# Mutating a nanobody against a MerR family regulator

The starting design was a 113-residue nanobody (VHH) modelled against a MerR family transcriptional regulator from Rhodobacterales, or possibly one domain of it. All structures and binding effects here were computed, and none should be taken as an experimental result.

Target sequence: MRKTEPDVDVVDIVSLQDLCRFCQADEAWVVELVEHGVLNPSGTTIQSWRFRGLSIVRAKKARRLNQDLGINAAGIAMVLDLLDQRDAILRKLP

Starting nanobody: EVQLVESGGGVVQPGGSLRLSCVASRIIVRDSPMAWYRQTPGNQRDWLATITTLGNLVYADSVKGRFTVSRDNAKNTVYLQMNSLRPEDTALYYCRDSSRGYWGQGTLVTVSS

Predicted starting complex, target first:
Amino acid sequence: MRKTEPDVDVVDIVSLQDLCRFCQADEAWVVELVEHGVLNPSGTTIQSWRFRGLSIVRAKKARRLNQDLGINAAGIAMVLDLLDQRDAILRKLP
Amino acid sequence: EVQLVESGGGVVQPGGSLRLSCVASRIIVRDSPMAWYRQTPGNQRDWLATITTLGNLVYADSVKGRFTVSRDNAKNTVYLQMNSLRPEDTALYYCRDSSRGYWGQGTLVTVSS
Repeated sequence: MRKTEPDVDVVDIVSLQDLCRFCQADEAWVVELVEHGVLNPSGTTIQSWRFRGLSIVRAKKARRLNQDLGINAAGIAMVLDLLDQRDAILRKLP
Repeated sequence: EVQLVESGGGVVQPGGSLRLSCVASRIIVRDSPMAWYRQTPGNQRDWLATITTLGNLVYADSVKGRFTVSRDNAKNTVYLQMNSLRPEDTALYYCRDSSRGYWGQGTLVTVSS
């Protein structure tokens, strides 16, 4: 088998298969995250989905929230939105 | 003691149909994205279909139009209806609870004349 391990370094665009490998998640979990707006790939079909490299970080956060706290995808979407809002506020403080 | 038990596999001729069942115990199927995968020897498991927690049905291109996933919450069961079966559909078929990470043990489907 040819070694094609996804690299976690700077990757601009990844497929669904590569995202699953990077995040140790299955396709159905990633589909669930997309349905709840946690991830927003481009592309019109699942096979043509393209995820930005920042989606790897966000998907890893989602996986840990699910595994460590048992939070479902809807709750993960809420938590990540709140964290994004907090980070935006912190960047604007004097 | 969570269990996902697949059944309904067997030998069928090309063009035939089979319905696979996945009965869950000690988890509720409605609360997780449930999925079907298949695997041939020496290969990774291939995703086929998902029913999401919101009830949306999502399919891989290779099976779209031939396979249908569904869920019966009263029976705590997920189904895969497989129509127009081809020899390349021969595989071990797995049910998966994707949120909690559980796999079933698989049911074998063989499509041959």

Numbering runs sequentially along each chain, not by an antibody scheme. The nanobody lay across an acidic, mostly helical patch. In CDR2, T52 and N56 hydrogen-bonded to target E35, and T53 to target E32. In CDR3, R96 formed a salt bridge with target D26, while S98 and S99 lay against target W29. Framework residues Y37 and W47 met target E27. All mutations below were in the nanobody.

## Trial 1: L54F

L54, in CDR2, rested against target E35 and H36. With L54F in place, the binder was predicted to fall far short of the running best, still the starting design. No reliable pose emerged. A rigid aromatic ring may have been too bulky for leucine's spot.

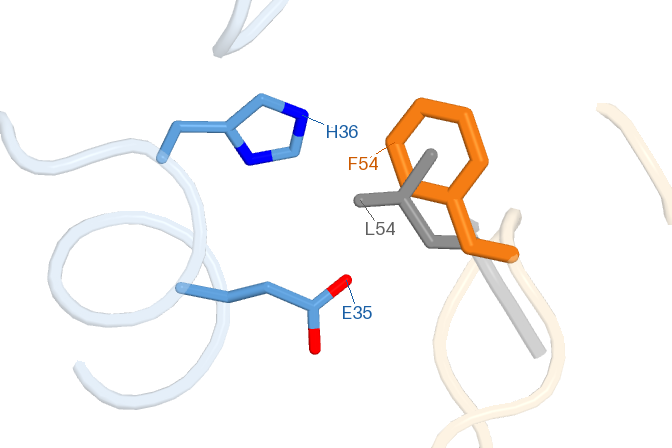
L54F overlaid on the earlier pose near target E35 and H36, with the old side chain gray, the new one orange and target residues blue. Each close-up shows one of several predicted models, with close polar atoms joined by dashes; the text counts only contacts that most of the models share.

## Trial 2: L54P and Y59I

Both mutations were in CDR2, where L54 contacted target E35 and H36 and Y59 grazed target I46. The variant showed a large loss in predicted affinity and could not be placed with confidence. Proline restricts the backbone and may have bent the loop, though Y59I could also have contributed.

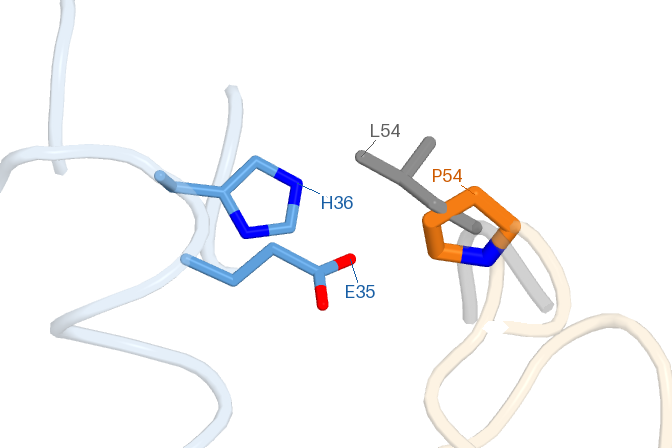
L54P superimposed on the earlier pose beside target E35 and H36.

## Trial 3: L54G

L54G removed the side chain that lay on target E35 and H36. Computed affinity turned out lower, though the drop was smaller than with phenylalanine. The pose was again uncertain. Since both enlarging and removing the side chain hurt, leucine's particular shape probably mattered.

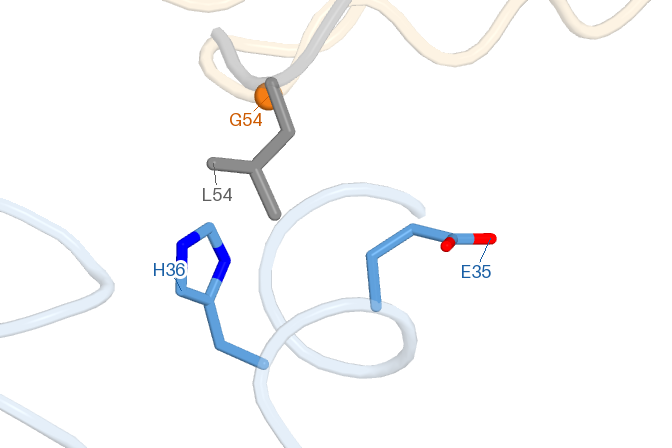
L54G with target E35 and H36.

## Trial 4: L54M and N56R

L54 touched target E35 and H36, and its CDR2 neighbor N56 hydrogen-bonded to E35. With both replaced, the modelled binder badly underperformed the running best and had no dependable pose. Flexible methionine may have filled leucine's place poorly, but this trial alone could not separate the two mutations.

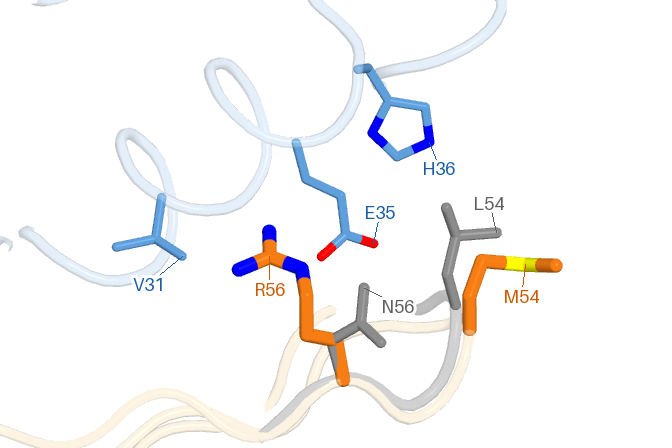
L54M and N56R laid onto the earlier pose near target V31, E35 and H36.

## Trial 5: N56Y

Here only N56 changed, trading the small amide bonded to target E35 for an aromatic ring. The prediction was a large loss in affinity, with no trustworthy pose. Tyrosine may have been too broad and stiff to settle beside the target helix.

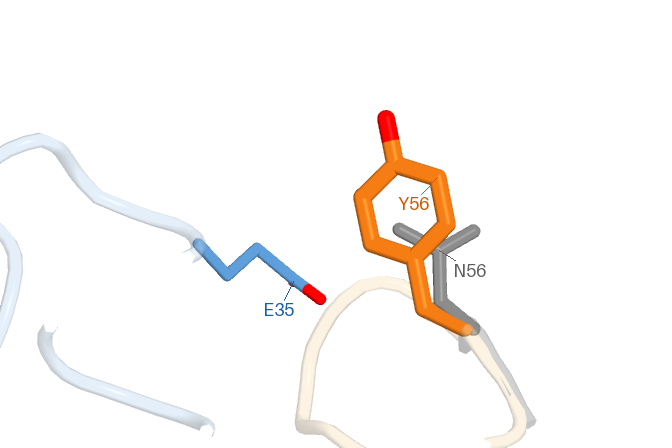
N56Y overlaid on the earlier pose next to target E35.

## Trial 6: T50G and R100K

T50, in CDR2, pressed against target A28, while R100, in CDR3, had no lasting target contact. Predicted affinity came out far higher, and this variant became the running best.

G50 only brushed A28, and K100 lightly touched target N66 and G70. Nanobody P33 gained contact with target W29, W47 with D26, and T52 with V31. Meanwhile, Y37 lost its hydrogen bonds to target E27, and W47 left target I46. Removing the threonine side chain may have let the helix settle more snugly, but neither mutation was tested alone.

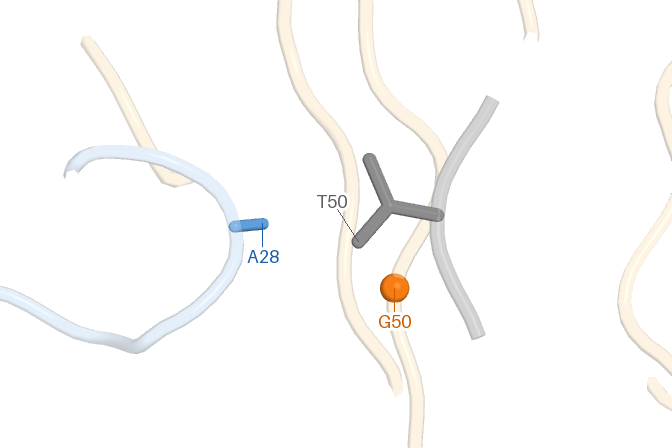
T50G with target A28.

## Trial 7: S99T and K100N

In CDR3 of the running best, S99 lay on target W29 and hydrogen-bonded to N66, while K100 skimmed N66 and G70. The double mutant was predicted to bind less well.

T99 kept only faint contact with W29 and N66, and N100 made no steady contact. A new hydrogen bond from nanobody K64 to target Q47 apparently did not compensate for the loosened CDR3.

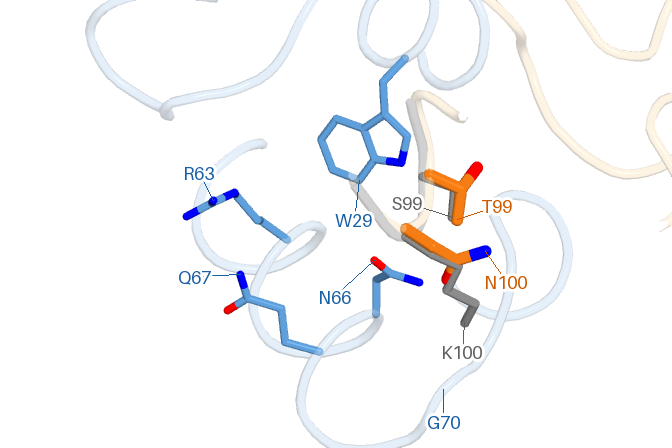
S99T and K100N with target W29, R63, N66, Q67 and G70.

## Trial 8: S99T

On its own, S99T added a methyl group to the serine that contacted target W29 and N66. This variant lost predicted affinity. T99 made a backbone hydrogen bond to target R63 but gave up both of serine's contacts. The branch probably kept the hydroxyl from sitting as before, and K100N was not needed to produce a loss.

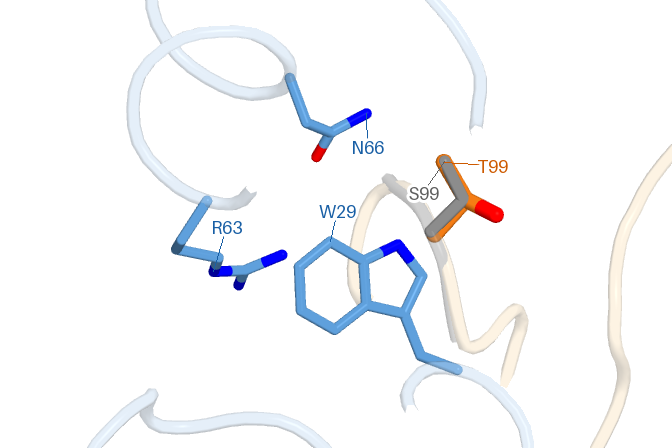
S99T with target W29, R63 and N66.

## Trial 9: N56H and S98Q

Both original residues hydrogen-bonded to target acids, N56 in CDR2 to E35 and S98 in CDR3 to D26. Modelled affinity turned out far lower, and the pose was unresolved. Histidine put another ring at 56, and glutamine may have been too long for serine's place. Either could have been responsible.

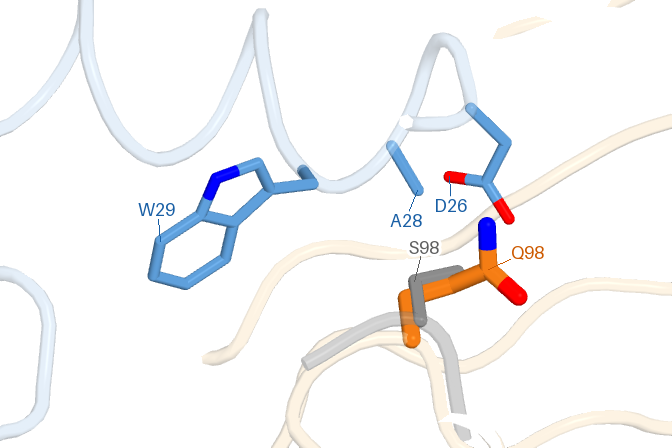
S98Q laid onto the earlier pose near target D26, A28 and W29.

## Trial 10: P33Y and K100N

P33, in CDR1, nestled against target A28, W29 and E32, whereas K100 just reached N66 and G70. With these mutations, the binder was expected to trail the running best by a wide margin, and no convincing pose was found. Tyrosine crowding proline's close fit seemed the likelier cause, although K100N was never isolated.

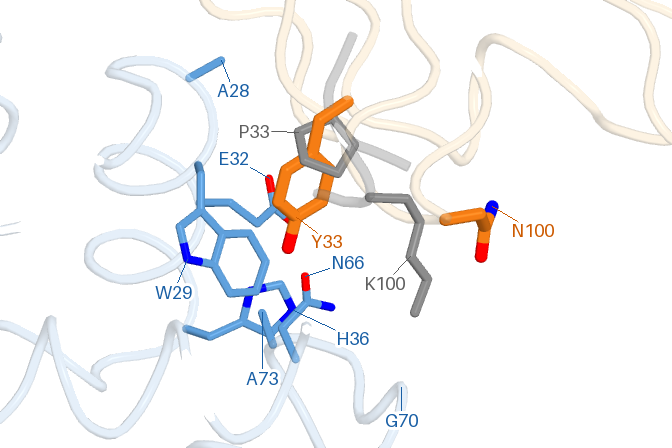
P33Y and K100N with target residues including A28, W29, E32, N66 and G70.

## Trial 11: T52D and S98T

T52, in CDR2, touched target V31 and hydrogen-bonded to E35, while S98 bonded to D26. The pair gave a large computed loss in affinity and no reliable pose. Aspartate would be expected to repel E35, and threonine's branch may have crowded position 98, but their shares were unknown.

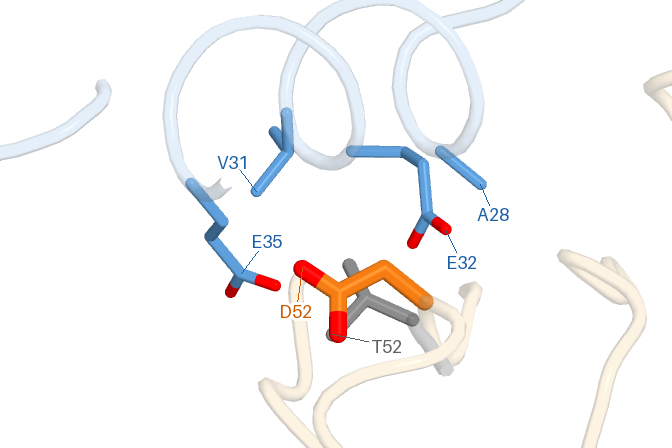
T52D superimposed on the earlier pose near target A28, V31, E32 and E35.

## Trial 12: G50D

G50 made only glancing contact with target A28. Predicted affinity following G50D was far lower, and the binder could not be placed reliably. Aspartate added both bulk and negative charge near target D26 and E27, a likely mismatch on both counts.

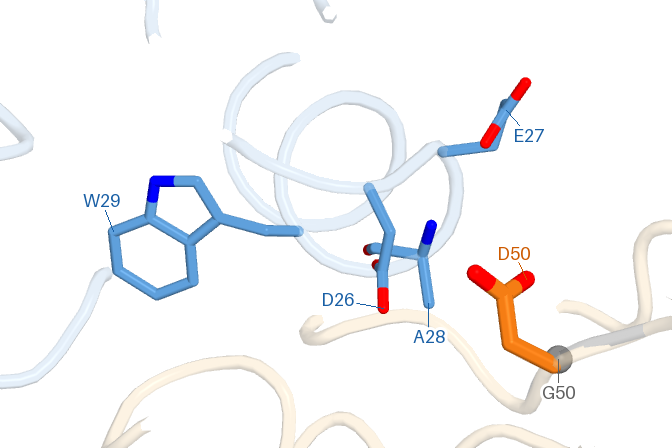
G50D overlaid on the earlier pose beside target D26, E27, A28 and W29.

## Trial 13: S98F

S98F replaced the hydroxyl bonded to target D26 with a phenyl ring. The binder was predicted to do far worse than the running best, with no settled pose. Phenylalanine could not supply that side-chain bond and probably lacked room near target A28 and W29. This single mutation showed that position 98 was sensitive in its own right.

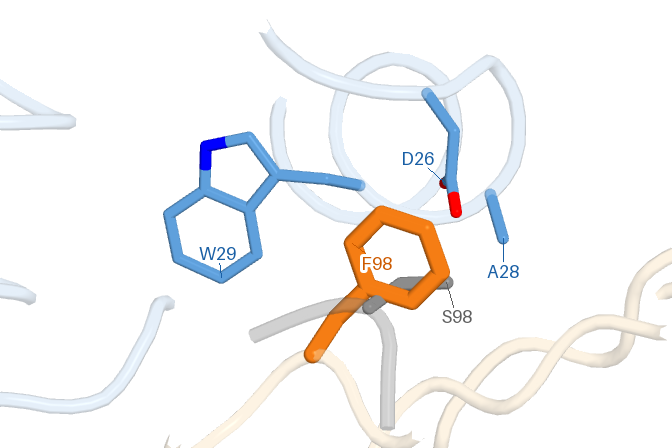
S98F laid onto the earlier pose near target D26, A28 and W29.

## Trial 14: P33D and S98R

P33 sat against target A28, W29 and E32, and S98 bonded to D26. The variant showed a steep fall in modelled affinity and no credible pose. Aspartate may have repelled E32. Arginine suited D26 in charge but was possibly too large, and the two effects could not be separated.

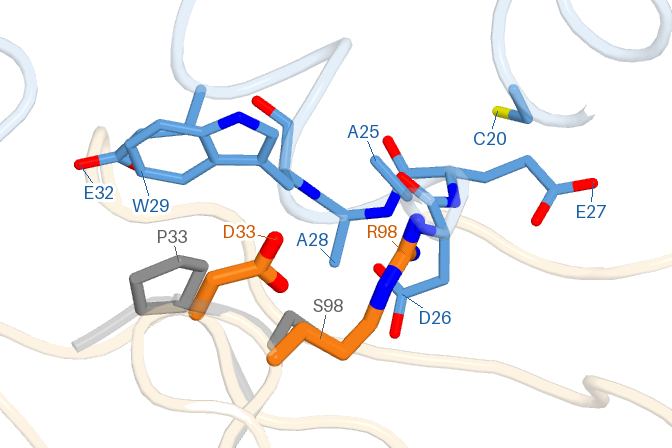
P33D and S98R overlaid on the earlier pose, with target residues including D26, A28, W29 and E32.

## Trial 15: N56M and V58I

In CDR2, N56 hydrogen-bonded to target E35, and V58 leaned on V31 and I46. Predicted affinity turned out about unchanged, and the running best was kept.

M56 left E35 for V31 and I46, while I58 retained valine's contacts and added target A28. Extra hydrophobic contact may have offset the lost hydrogen bond, which was apparently dispensable here.

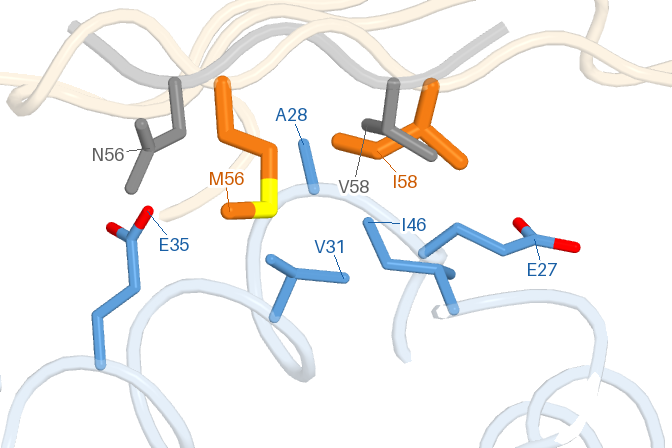
N56M and V58I with target E27, A28, V31, E35 and I46.

## Trial 16: N56R

N56R, this time alone, replaced the amide bonded to target E35 with a long, positive side chain. The binder was predicted to outbind the running best and took its place.

R56 lay along E35 and reached target I46, while nanobody P33 lost contact with W29. No salt bridge appeared, so the gain may have come from flexible packing and general attraction to the acidic surface. This also cast suspicion on L54M in trial 4, although that variant lacked T50G and R100K.

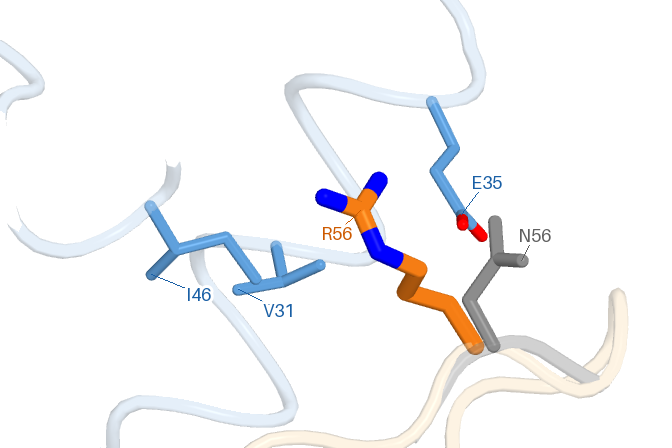
N56R with target V31, E35 and I46.

## Trial 17: L57F and Y59K

These CDR2 residues were peripheral: L57 grazed target I46, and Y59 no longer made steady contact. The variant lost predicted affinity. F57 still grazed I46 and K59 stayed clear of the target, so the contacts did not explain the result.

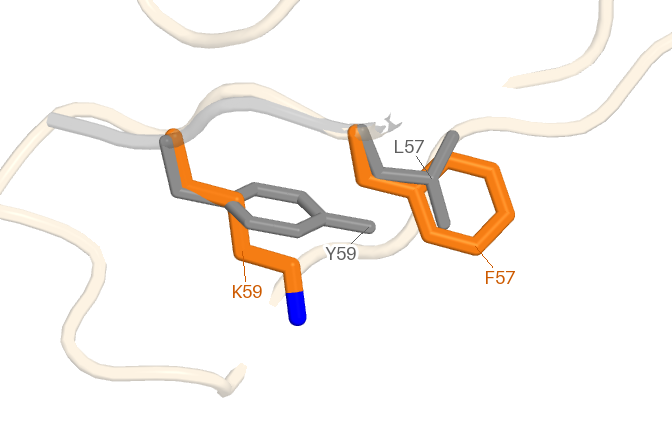
L57F and Y59K, with no target residue close enough to be drawn.

## Trial 18: P33S and S99H

P33 contacted target A28 and E32. S99 rested on W29 and hydrogen-bonded to N66 and, through its backbone, to R63. Computed affinity following both mutations was far lower.

S33 kept A28 and hydrogen-bonded to E32, while nanobody T52 gained contact with E32 and R56 with V31. H99 stayed on W29 but lost both hydrogen bonds. Those lost bonds, or the loss of proline's rigidity, may have outweighed the new contacts.

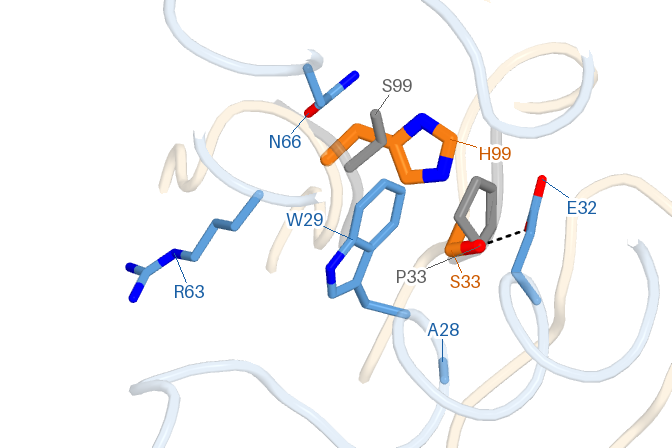
P33S and S99H with target A28, W29, E32, R63 and N66.

## What the target wants from a binder

The best design came from trial 16 and carried T50G, N56R and R100K. It had a confidently modelled interface and was predicted to bind far better than the start.

Final nanobody: EVQLVESGGGVVQPGGSLRLSCVASRIIVRDSPMAWYRQTPGNQRDWLAGITTLGRLVYADSVKGRFTVSRDNAKNTVYLQMNSLRPEDTALYYCRDSSKGYWGQGTLVTVSS

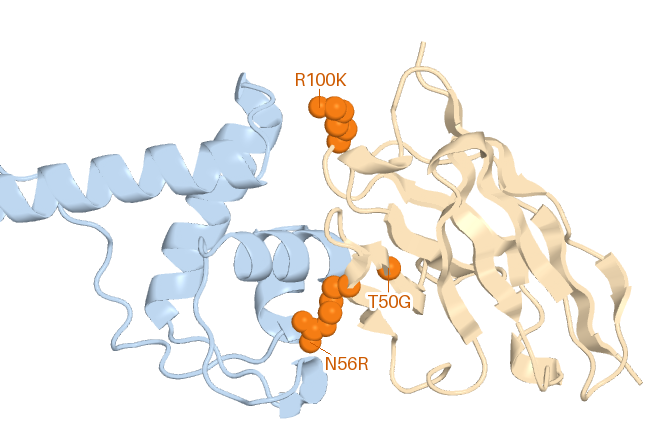
The whole final complex, with the target pale blue, the binder pale orange and side chains that differ from the start as orange spheres.

The predictions favored hydrogen-bond donors and suitably placed positive charge facing the target's acids. Nanobody T52 bonded to E35 and T53 to E32, while Y37, R96 and S98 converged on D26, with W47 alongside. Of these, T53, Y37, R96 and W47 were never mutated, so their importance rested on contacts alone.

Near target A28 and W29, the predictions favored compact residues: P33, G50, S98 and S99, the last also bonding to R63 and N66. The evidence for proline at 33, and for lysine at 100, came only from paired mutations. Along CDR2, they favored leucine at 54, a long, flexible arginine at 56, and an aliphatic side chain at 58 against target V31 and I46.

The changes to avoid, by these predictions, were aromatic rings at 54, 56 or 98, removal of the side chain at 54, branching at 99, and added negative charge. Every variant with a new aspartate, at 33, 50 or 52, was predicted to bind far worse, though only G50D was tested alone.